Client: The target is an ASCH domain-containing protein from Bacteroidales.

Target sequence: MNERLEFTQNWNGKLNCDSFTTMRLHNPIKYCVGAVKQVYLKGIWKGNARIIDVKRIHLSDINQFTAKLDTGLPPEDCRRLIRALYKNRPGINWDAQLIDLCLLEYQKESKEPTLFK

Starting minibinder: SKEKIKYVLYDMLQQLGQKDKHTLTSLLVKSKTKEAVDFIEKNADKLKKVIRKTAKKEKVKLSDKEVDEAIDLIKEMVETEGLFPKR

A model of the two together, with the target as the first chain:
Amino acid sequence: MNERLEFTQNWNGKLNCDSFTTMRLHNPIKYCVGAVKQVYLKGIWKGNARIIDVKRIHLSDINQFTAKLDTGLPPEDCRRLIRALYKNRPGINWDAQLIDLCLLEYQKESKEPTLFK
Amino acid sequence: SKEKIKYVLYDMLQQLGQKDKHTLTSLLVKSKTKEAVDFIEKNADKLKKVIRKTAKKEKVKLSDKEVDEAIDLIKEMVETEGLFPKR
Repeated sequence: MNERLEFTQNWNGKLNCDSFTTMRLHNPIKYCVGAVKQVYLKGIWKGNARIIDVKRIHLSDINQFTAKLDTGLPPEDCRRLIRALYKNRPGINWDAQLIDLCLLEYQKESKEPTLFK
Repeated sequence: SKEKIKYVLYDMLQQLGQKDKHTLTSLLVKSKTKEAVDFIEKNADKLKKVIRKTAKKEKVKLSDKEVDEAIDLIKEMVETEGLFPKR
């Protein structure tokens, strides 16, 4: 599935790297190794990236390495950021909620998607 | 003393160049702990420079011995902490 992967901020400048991570609510249909995502930052296409690894974690698993490399924030601020991104989803029990920590790598021959291409 | 060094090391992760962030991130996400340690060892001189810059930014005084110890400590942290507990 060639879905869009939307970013509202370029946390830690990670989207400028050849590879980067993102943490999303667990969805094994969307977030699986081999999936190609159309990466958008504030509605502007940055490139297409393939998921090359996925780890299932809980918010409590976010340590200094994960938080600093993914967001540039300390772990508790990173957890707050994630909770805020999903504040409009009722019923999330963050103690039990799985999160997909995805490693993505930009494809070299990316072309901006169009409706007619 | 260890806590002082760890404080600097966590902030050093933000100060890495984008290529080094990418390399370390990918190794840690893939749970390639041995390769991450090898990366740290291979790039120790560069990392010491980043550690010294970070310590100055955070107003933490590190001796040359403490900077050497920082390389050993970040390897230990990679082995024990990584991106996830290994339990």

All structures and binding outcomes here are computational estimates, and none has been measured.

Does the binder mutant K30L retain, exceed or fall short of the starting design's binding?

Consultant: The start has no reliably modelled pose, so the partners of Lys30, in helix 2, are unknown. The mutant is predicted to retain its binding. Leu30 rests against the target's Asp53 and Leu103 without a clear gain, so the start remains the incumbent, the best design so far.

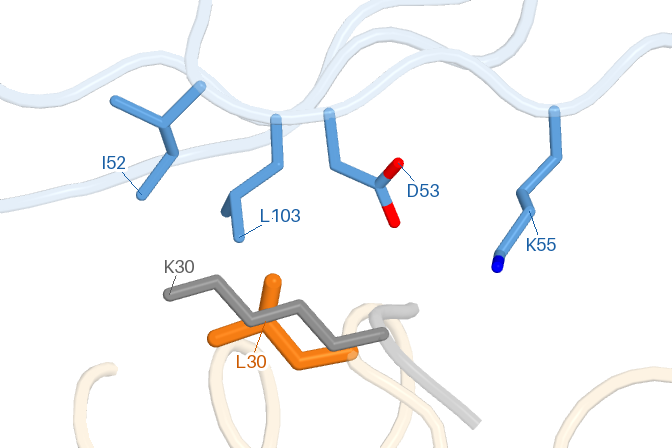
K30L, with the old side chain gray, the new one orange, and target residues Ile52, Asp53, Lys55 and Leu103 blue. Only one of the repeated predictions is pictured each time, with dashes for its possible hydrogen bonds; the description keeps to bonds found in a majority of the models.

Client: Does K30N, at the same position, weaken or strengthen the association?

Consultant: It weakens the predicted association. No dependable pose emerges, but short, polar asparagine may offer too little hydrocarbon surface for the target's Leu103.

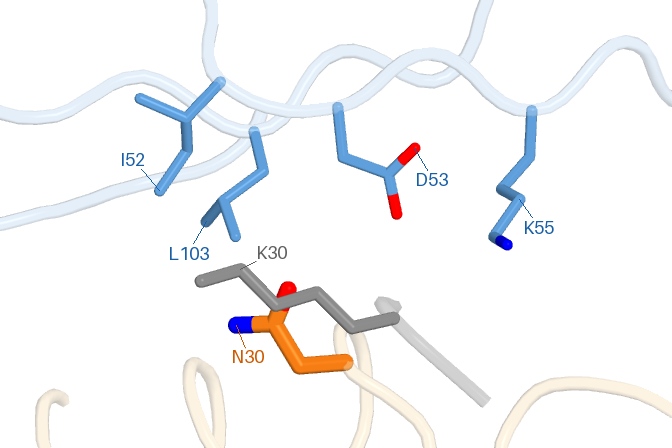
K30N near target residues Asp53, Lys55 and Leu103.

Client: Does Q14N, in helix 1, favour or disfavour binding?

Consultant: Gln14's contacts are likewise unknown, and the prediction is that it does neither. Asn14 touches the target's Gly72 and hydrogen-bonds to its backbone, which apparently adds little.

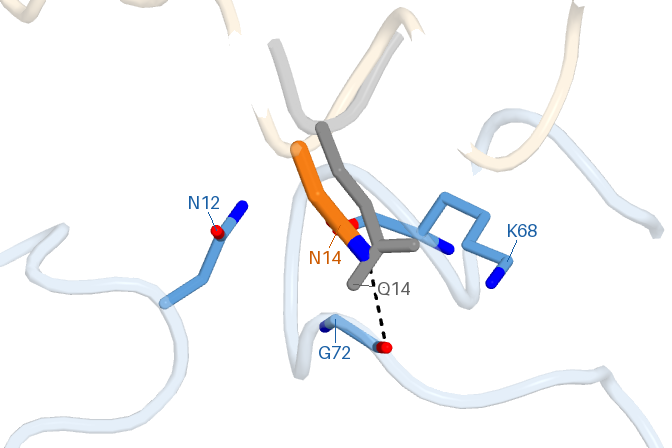
Q14N with target residues Asn12, Lys68 and Gly72.

Client: How does L13R, also in helix 1, compare with the incumbent?

Consultant: Leu13 cannot be placed against the target in the starting model. The mutant's computed binding falls short, and its pose is uncertain too. A charged side chain may be a poor replacement for a compact hydrophobic one here.

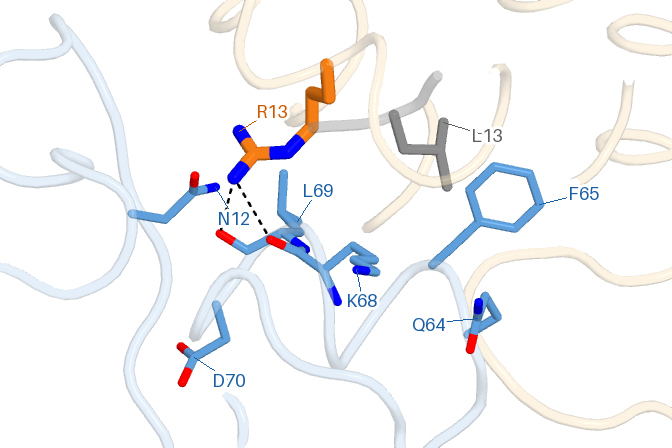
L13R among target residues Phe65, Lys68 and Leu69.

Client: Does H22F, in helix 2, weaken or strengthen the association?

Consultant: His22 has no trustworthy contacts in the start, and the substitution is expected to do neither. Phe22 lies against the target's Ser19, a small polar residue that probably offers a phenyl ring little.

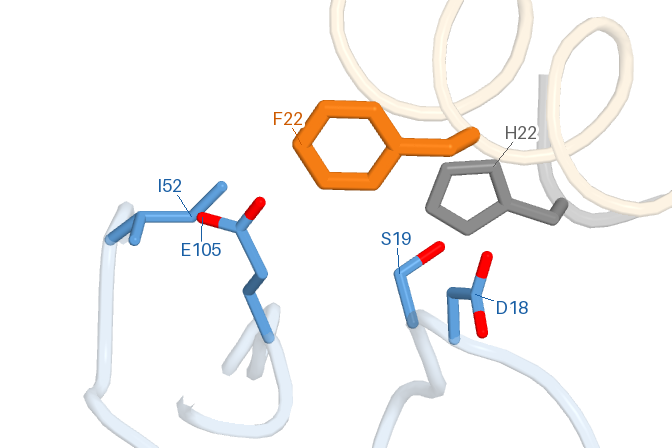
H22F beside target residues Asp18 and Ser19.

Client: Is K30R favourable or unfavourable?

Consultant: Compared with Lys30, still unplaced, it favours predicted binding and becomes the incumbent. Arg30 packs against the target's Asp53 and Leu103. Leucine reaches both without benefit and lysine carries the same charge, so the advantage may come from combining a long stem with a broad guanidinium group near the acid.

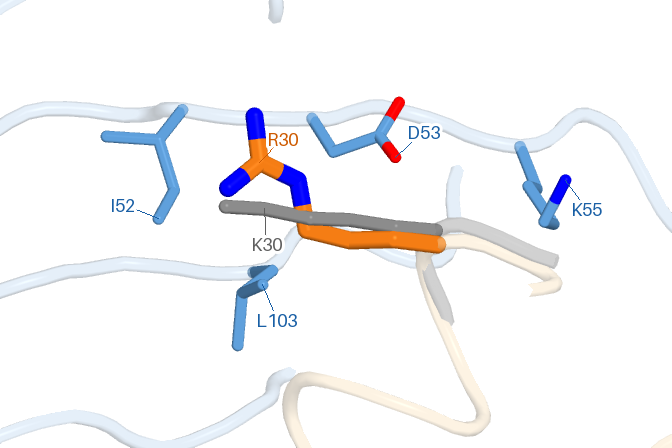
K30R with target residues Asp53, Lys55 and Leu103.

Client: With Arg30 carried forward, does S26M retain, exceed or fall short of the incumbent's binding?

Consultant: Ser26, in helix 2, only grazes the target's Ser19 and Leu103. Modelled binding is retained. Methionine also just brushes them, so its extra length seems to go unused, and Ser26 stays.

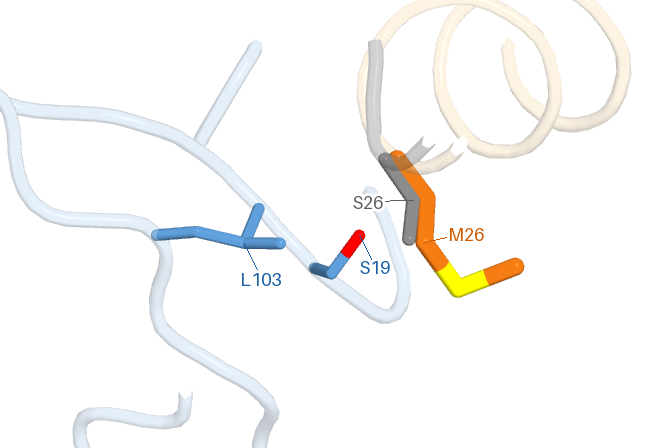
S26M near target residues Ser19 and Leu103.

Client: Does L13W weaken or strengthen the association?

Consultant: In the incumbent, Leu13 sits against the target's helical residues Phe65 and Lys68. Tryptophan greatly weakens the predicted association. The binder no longer has a reliable pose, perhaps because the indole is too bulky for that space.

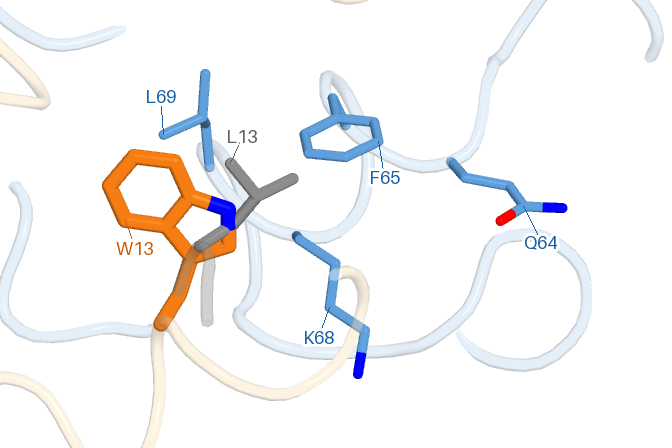
L13W among target residues Gln64, Phe65, Lys68 and Leu69.

Client: Does L13Y favour or disfavour binding?

Consultant: It replaces the same leucine beside the target's Phe65 and Lys68, and strongly disfavours computed binding. Again no pose is convincing. Arginine, tryptophan and tyrosine together suggest that this site needs a modestly sized aliphatic side chain.

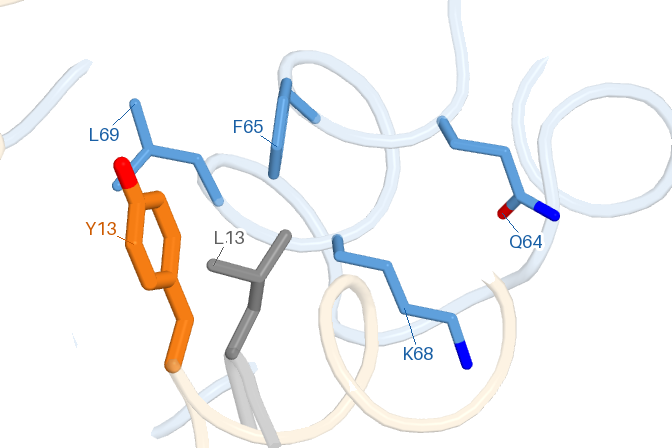
L13Y among target residues Gln64, Phe65, Lys68 and Leu69.

Client: Where does K21Q stand against the incumbent?

Consultant: Lys21, in helix 2, lies along the target's loop residue Asn12 and hydrogen-bonds to its side chain and backbone. The mutant falls short in predicted binding. Its placement is uncertain, but shorter, neutral glutamine probably cannot reproduce those bonds.

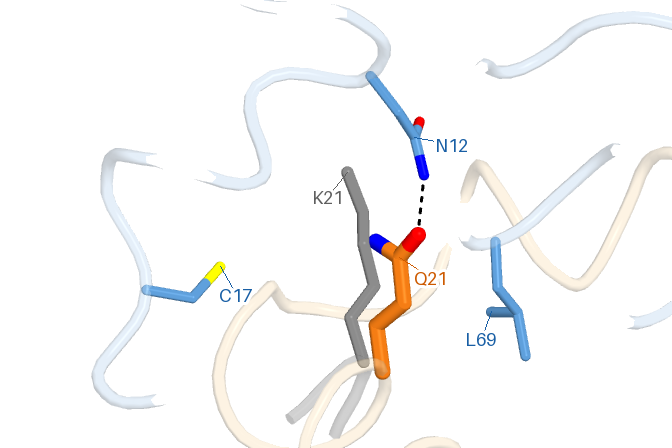
K21Q with target residues Asn12, Cys17 and Leu69.

Client: Does F84V loosen or tighten the association?

Consultant: Phe84, in the binder's C-terminal loop, covers the target's Lys55, Ile57 and Asp61. The models suggest it does neither. Val84 keeps only Ile57, while the binder's Val29 gains contact with the target's Asp53. The ring seems dispensable, though the incumbent keeps it.

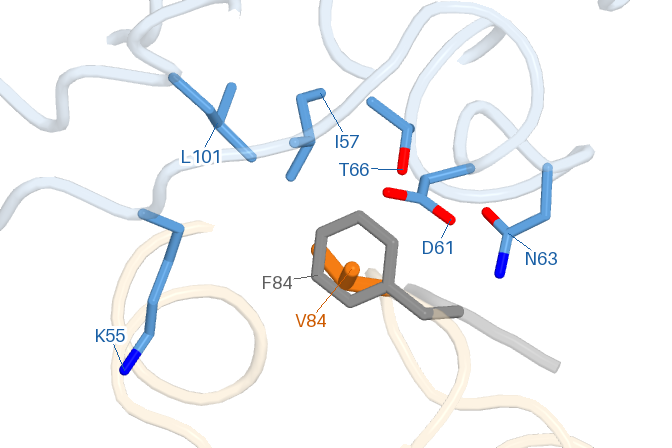
F84V beside target residues Lys55, Ile57 and Asp61.

Client: Does H22S favour or disfavour binding?

Consultant: His22 now touches the target's Asp18 and Ser19, hydrogen-bonding to the latter's side chain and backbone. Serine strongly favours predicted binding and joins Arg30 in the incumbent. It keeps only the bond to the Ser19 backbone, and the binder's Leu83 loses a backbone bond to the target's Asn63. These contacts do not explain the gain, though a small residue may fit more easily than either ring.

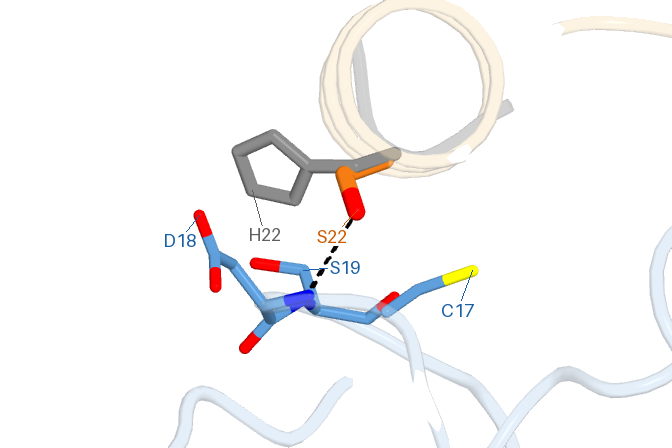
H22S with target residues Cys17, Asp18 and Ser19.

Client: Does L83M match, exceed or fall short of this incumbent?

Consultant: The loop residue Leu83 contacts the target's Phe65 and Thr66, with a backbone hydrogen bond to Thr66. The mutant far exceeds the incumbent in computed binding and replaces it. Met83 lacks that bond in this model but touches both residues and Leu69 too, while the binder's Val29 picks up the target's Asp53. A longer, flexible chain plausibly covers this hydrophobic patch better.

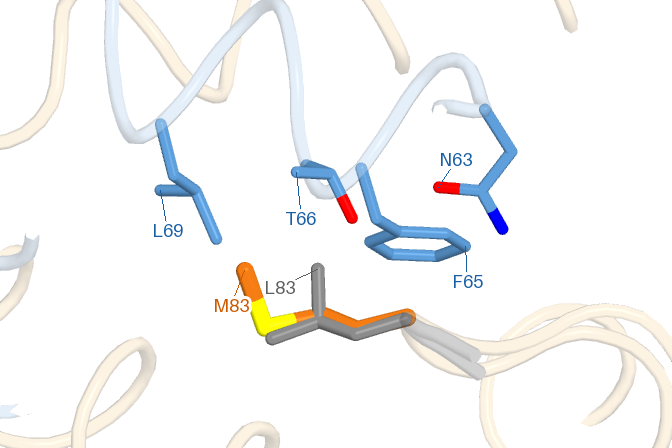
L83M beside target residues Phe65, Thr66 and Leu69.

Client: Does Q18N weaken or strengthen the association?

Consultant: Gln18, in helix 2, meets the target's Asn16 and Cys17. The predicted association hardly changes. Asn18 keeps both partners, so the shorter amide appears sufficient, but it is not adopted.

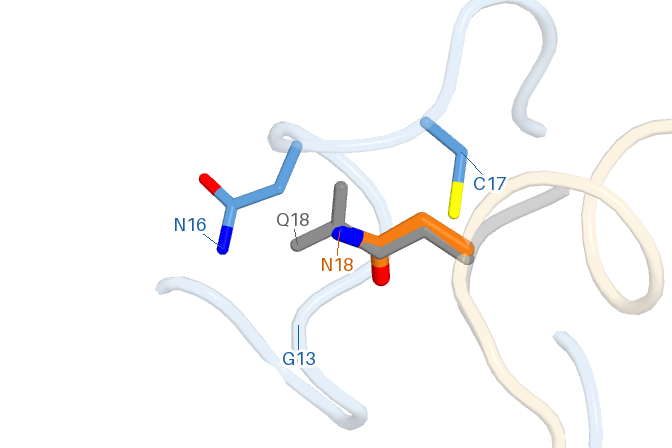
Q18N near target residues Gly13, Asn16 and Cys17.

Client: Is G82M favourable or unfavourable?

Consultant: Gly82, in the loop, hydrogen-bonds through its backbone to the target's Asn63. The substitution is computed to be neutral, so glycine stays. Met82 touches the target's Phe65, the binder's Glu81 takes over the Asn63 bond, and its Arg87 reaches the target's Arg56 and His58. However, Met83 loses the target's Phe65 and Thr66, and Val29 loses Asp53, so gains and losses may cancel.

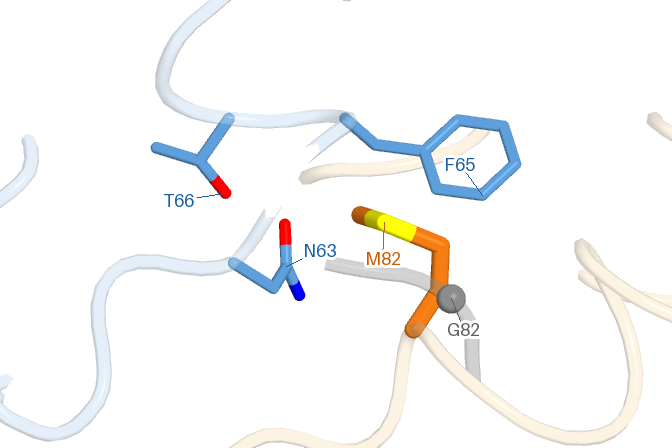
G82M with target residues Asn63, Phe65 and Thr66.

Client: Does V29A retain, exceed or fall short of the incumbent's binding?

Consultant: Val29, in helix 2, leans on the target's Asp53 and Leu103. Expected binding is retained, and the incumbent stands. Ala29 keeps Leu103 and makes a backbone hydrogen bond to the target's Lys55. The binder's Ser22 gains contact with the target's Cys17 and a bond to the Asp18 backbone, while Ser26 and Met83 lose the target's Leu103 and Leu69, respectively. It looks like an even trade.

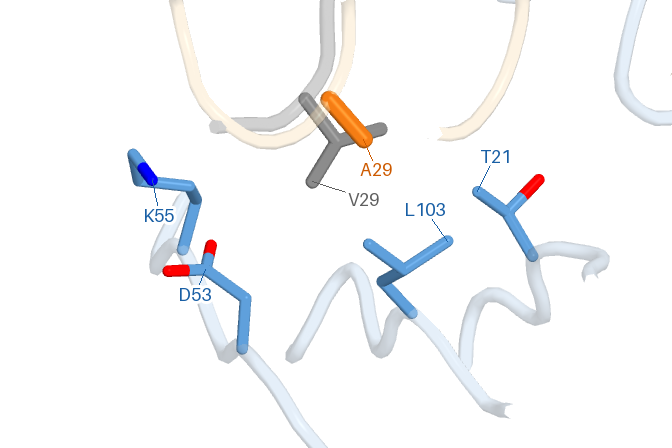
V29A beside target residues Asp53, Lys55 and Leu103.

Client: Does I74Y weaken or strengthen the association?

Consultant: Ile74, in helix 4, touches the target's Phe65. Tyrosine weakens the modelled association. It still meets Phe65, but the binder's Gln14 loses its hydrogen bond to the target's Lys68, and Val29 parts from Asp53. The larger ring may nudge the binder out of position.

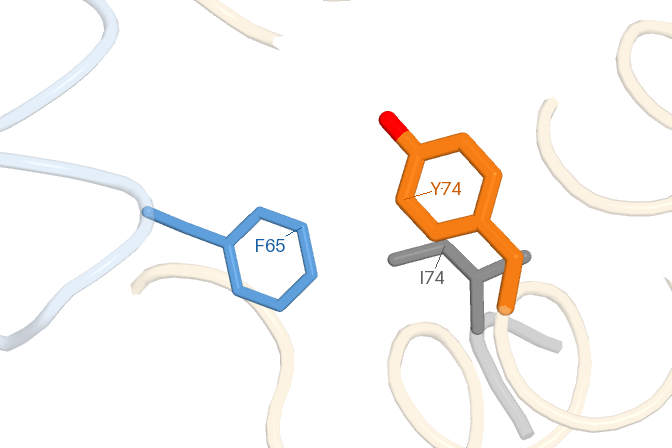
I74Y next to target residue Phe65.

Client: Does Q14P favour or disfavour binding?

Consultant: Gln14 makes that hydrogen bond to the target's Lys68. Proline favours predicted binding and is carried forward. It trades the bond for packing against the target's Lys68 and Gly72, while the binder's Ile74 leaves Phe65. Proline often disrupts helices, but its compact nonpolar ring may suit this surface better than either amide.

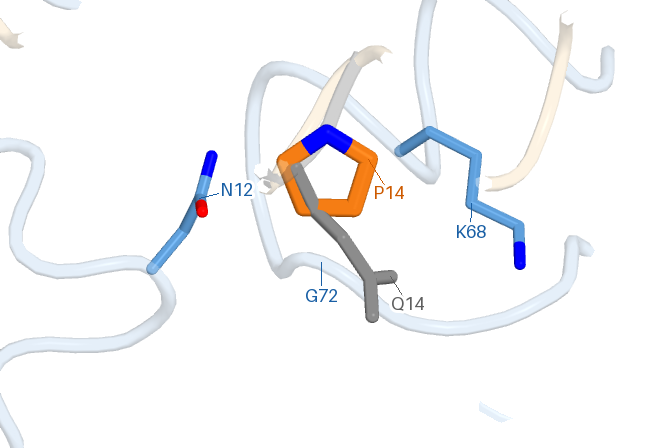
Q14P with target residues Asn12, Lys68 and Gly72.

Client: Which design ranks highest overall?

Consultant: The one combining Q14P, H22S, K30R and L83M. Its predicted binding is far better than the start's, and its interface is modelled with confidence.

Its sequence: SKEKIKYVLYDMLPQLGQKDKSTLTSLLVRSKTKEAVDFIEKNADKLKKVIRKTAKKEKVKLSDKEVDEAIDLIKEMVETEGMFPKR

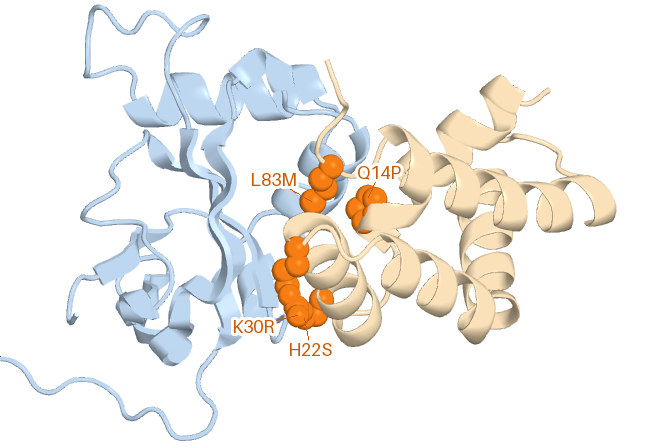
The whole final complex, with the target pale blue, the binder pale orange and the side chains that differ from the start as orange spheres.

Client: What does this target want from a binder?

Consultant: The predictions favour nonpolar packing on the target helix bearing Phe65, Lys68 and Leu69. The binder's Tyr10, Leu13, Leu28, Met77, Val78, Glu81 and Met83 gather around Phe65, with compact leucine preferred at 13 and flexible methionine at 83. Its Pro14 rests on Lys68, which also forms a salt bridge with the binder's Asp11.

Along helix 2, they favour lysine at 21 to hydrogen-bond with the target's Asn12, small serine at 22 for the Ser19 backbone, and arginine at 30 against Asp53 and Leu103. Binder positions 18, 26, 29, 82 and 84 each tolerate the one substitution tried, without gain.

They argue most strongly against large aromatics at 13, and also against arginine there, glutamine at 21, asparagine at 30 and tyrosine at 74. A side chain's fit appears to matter more than how many neighbours it touches.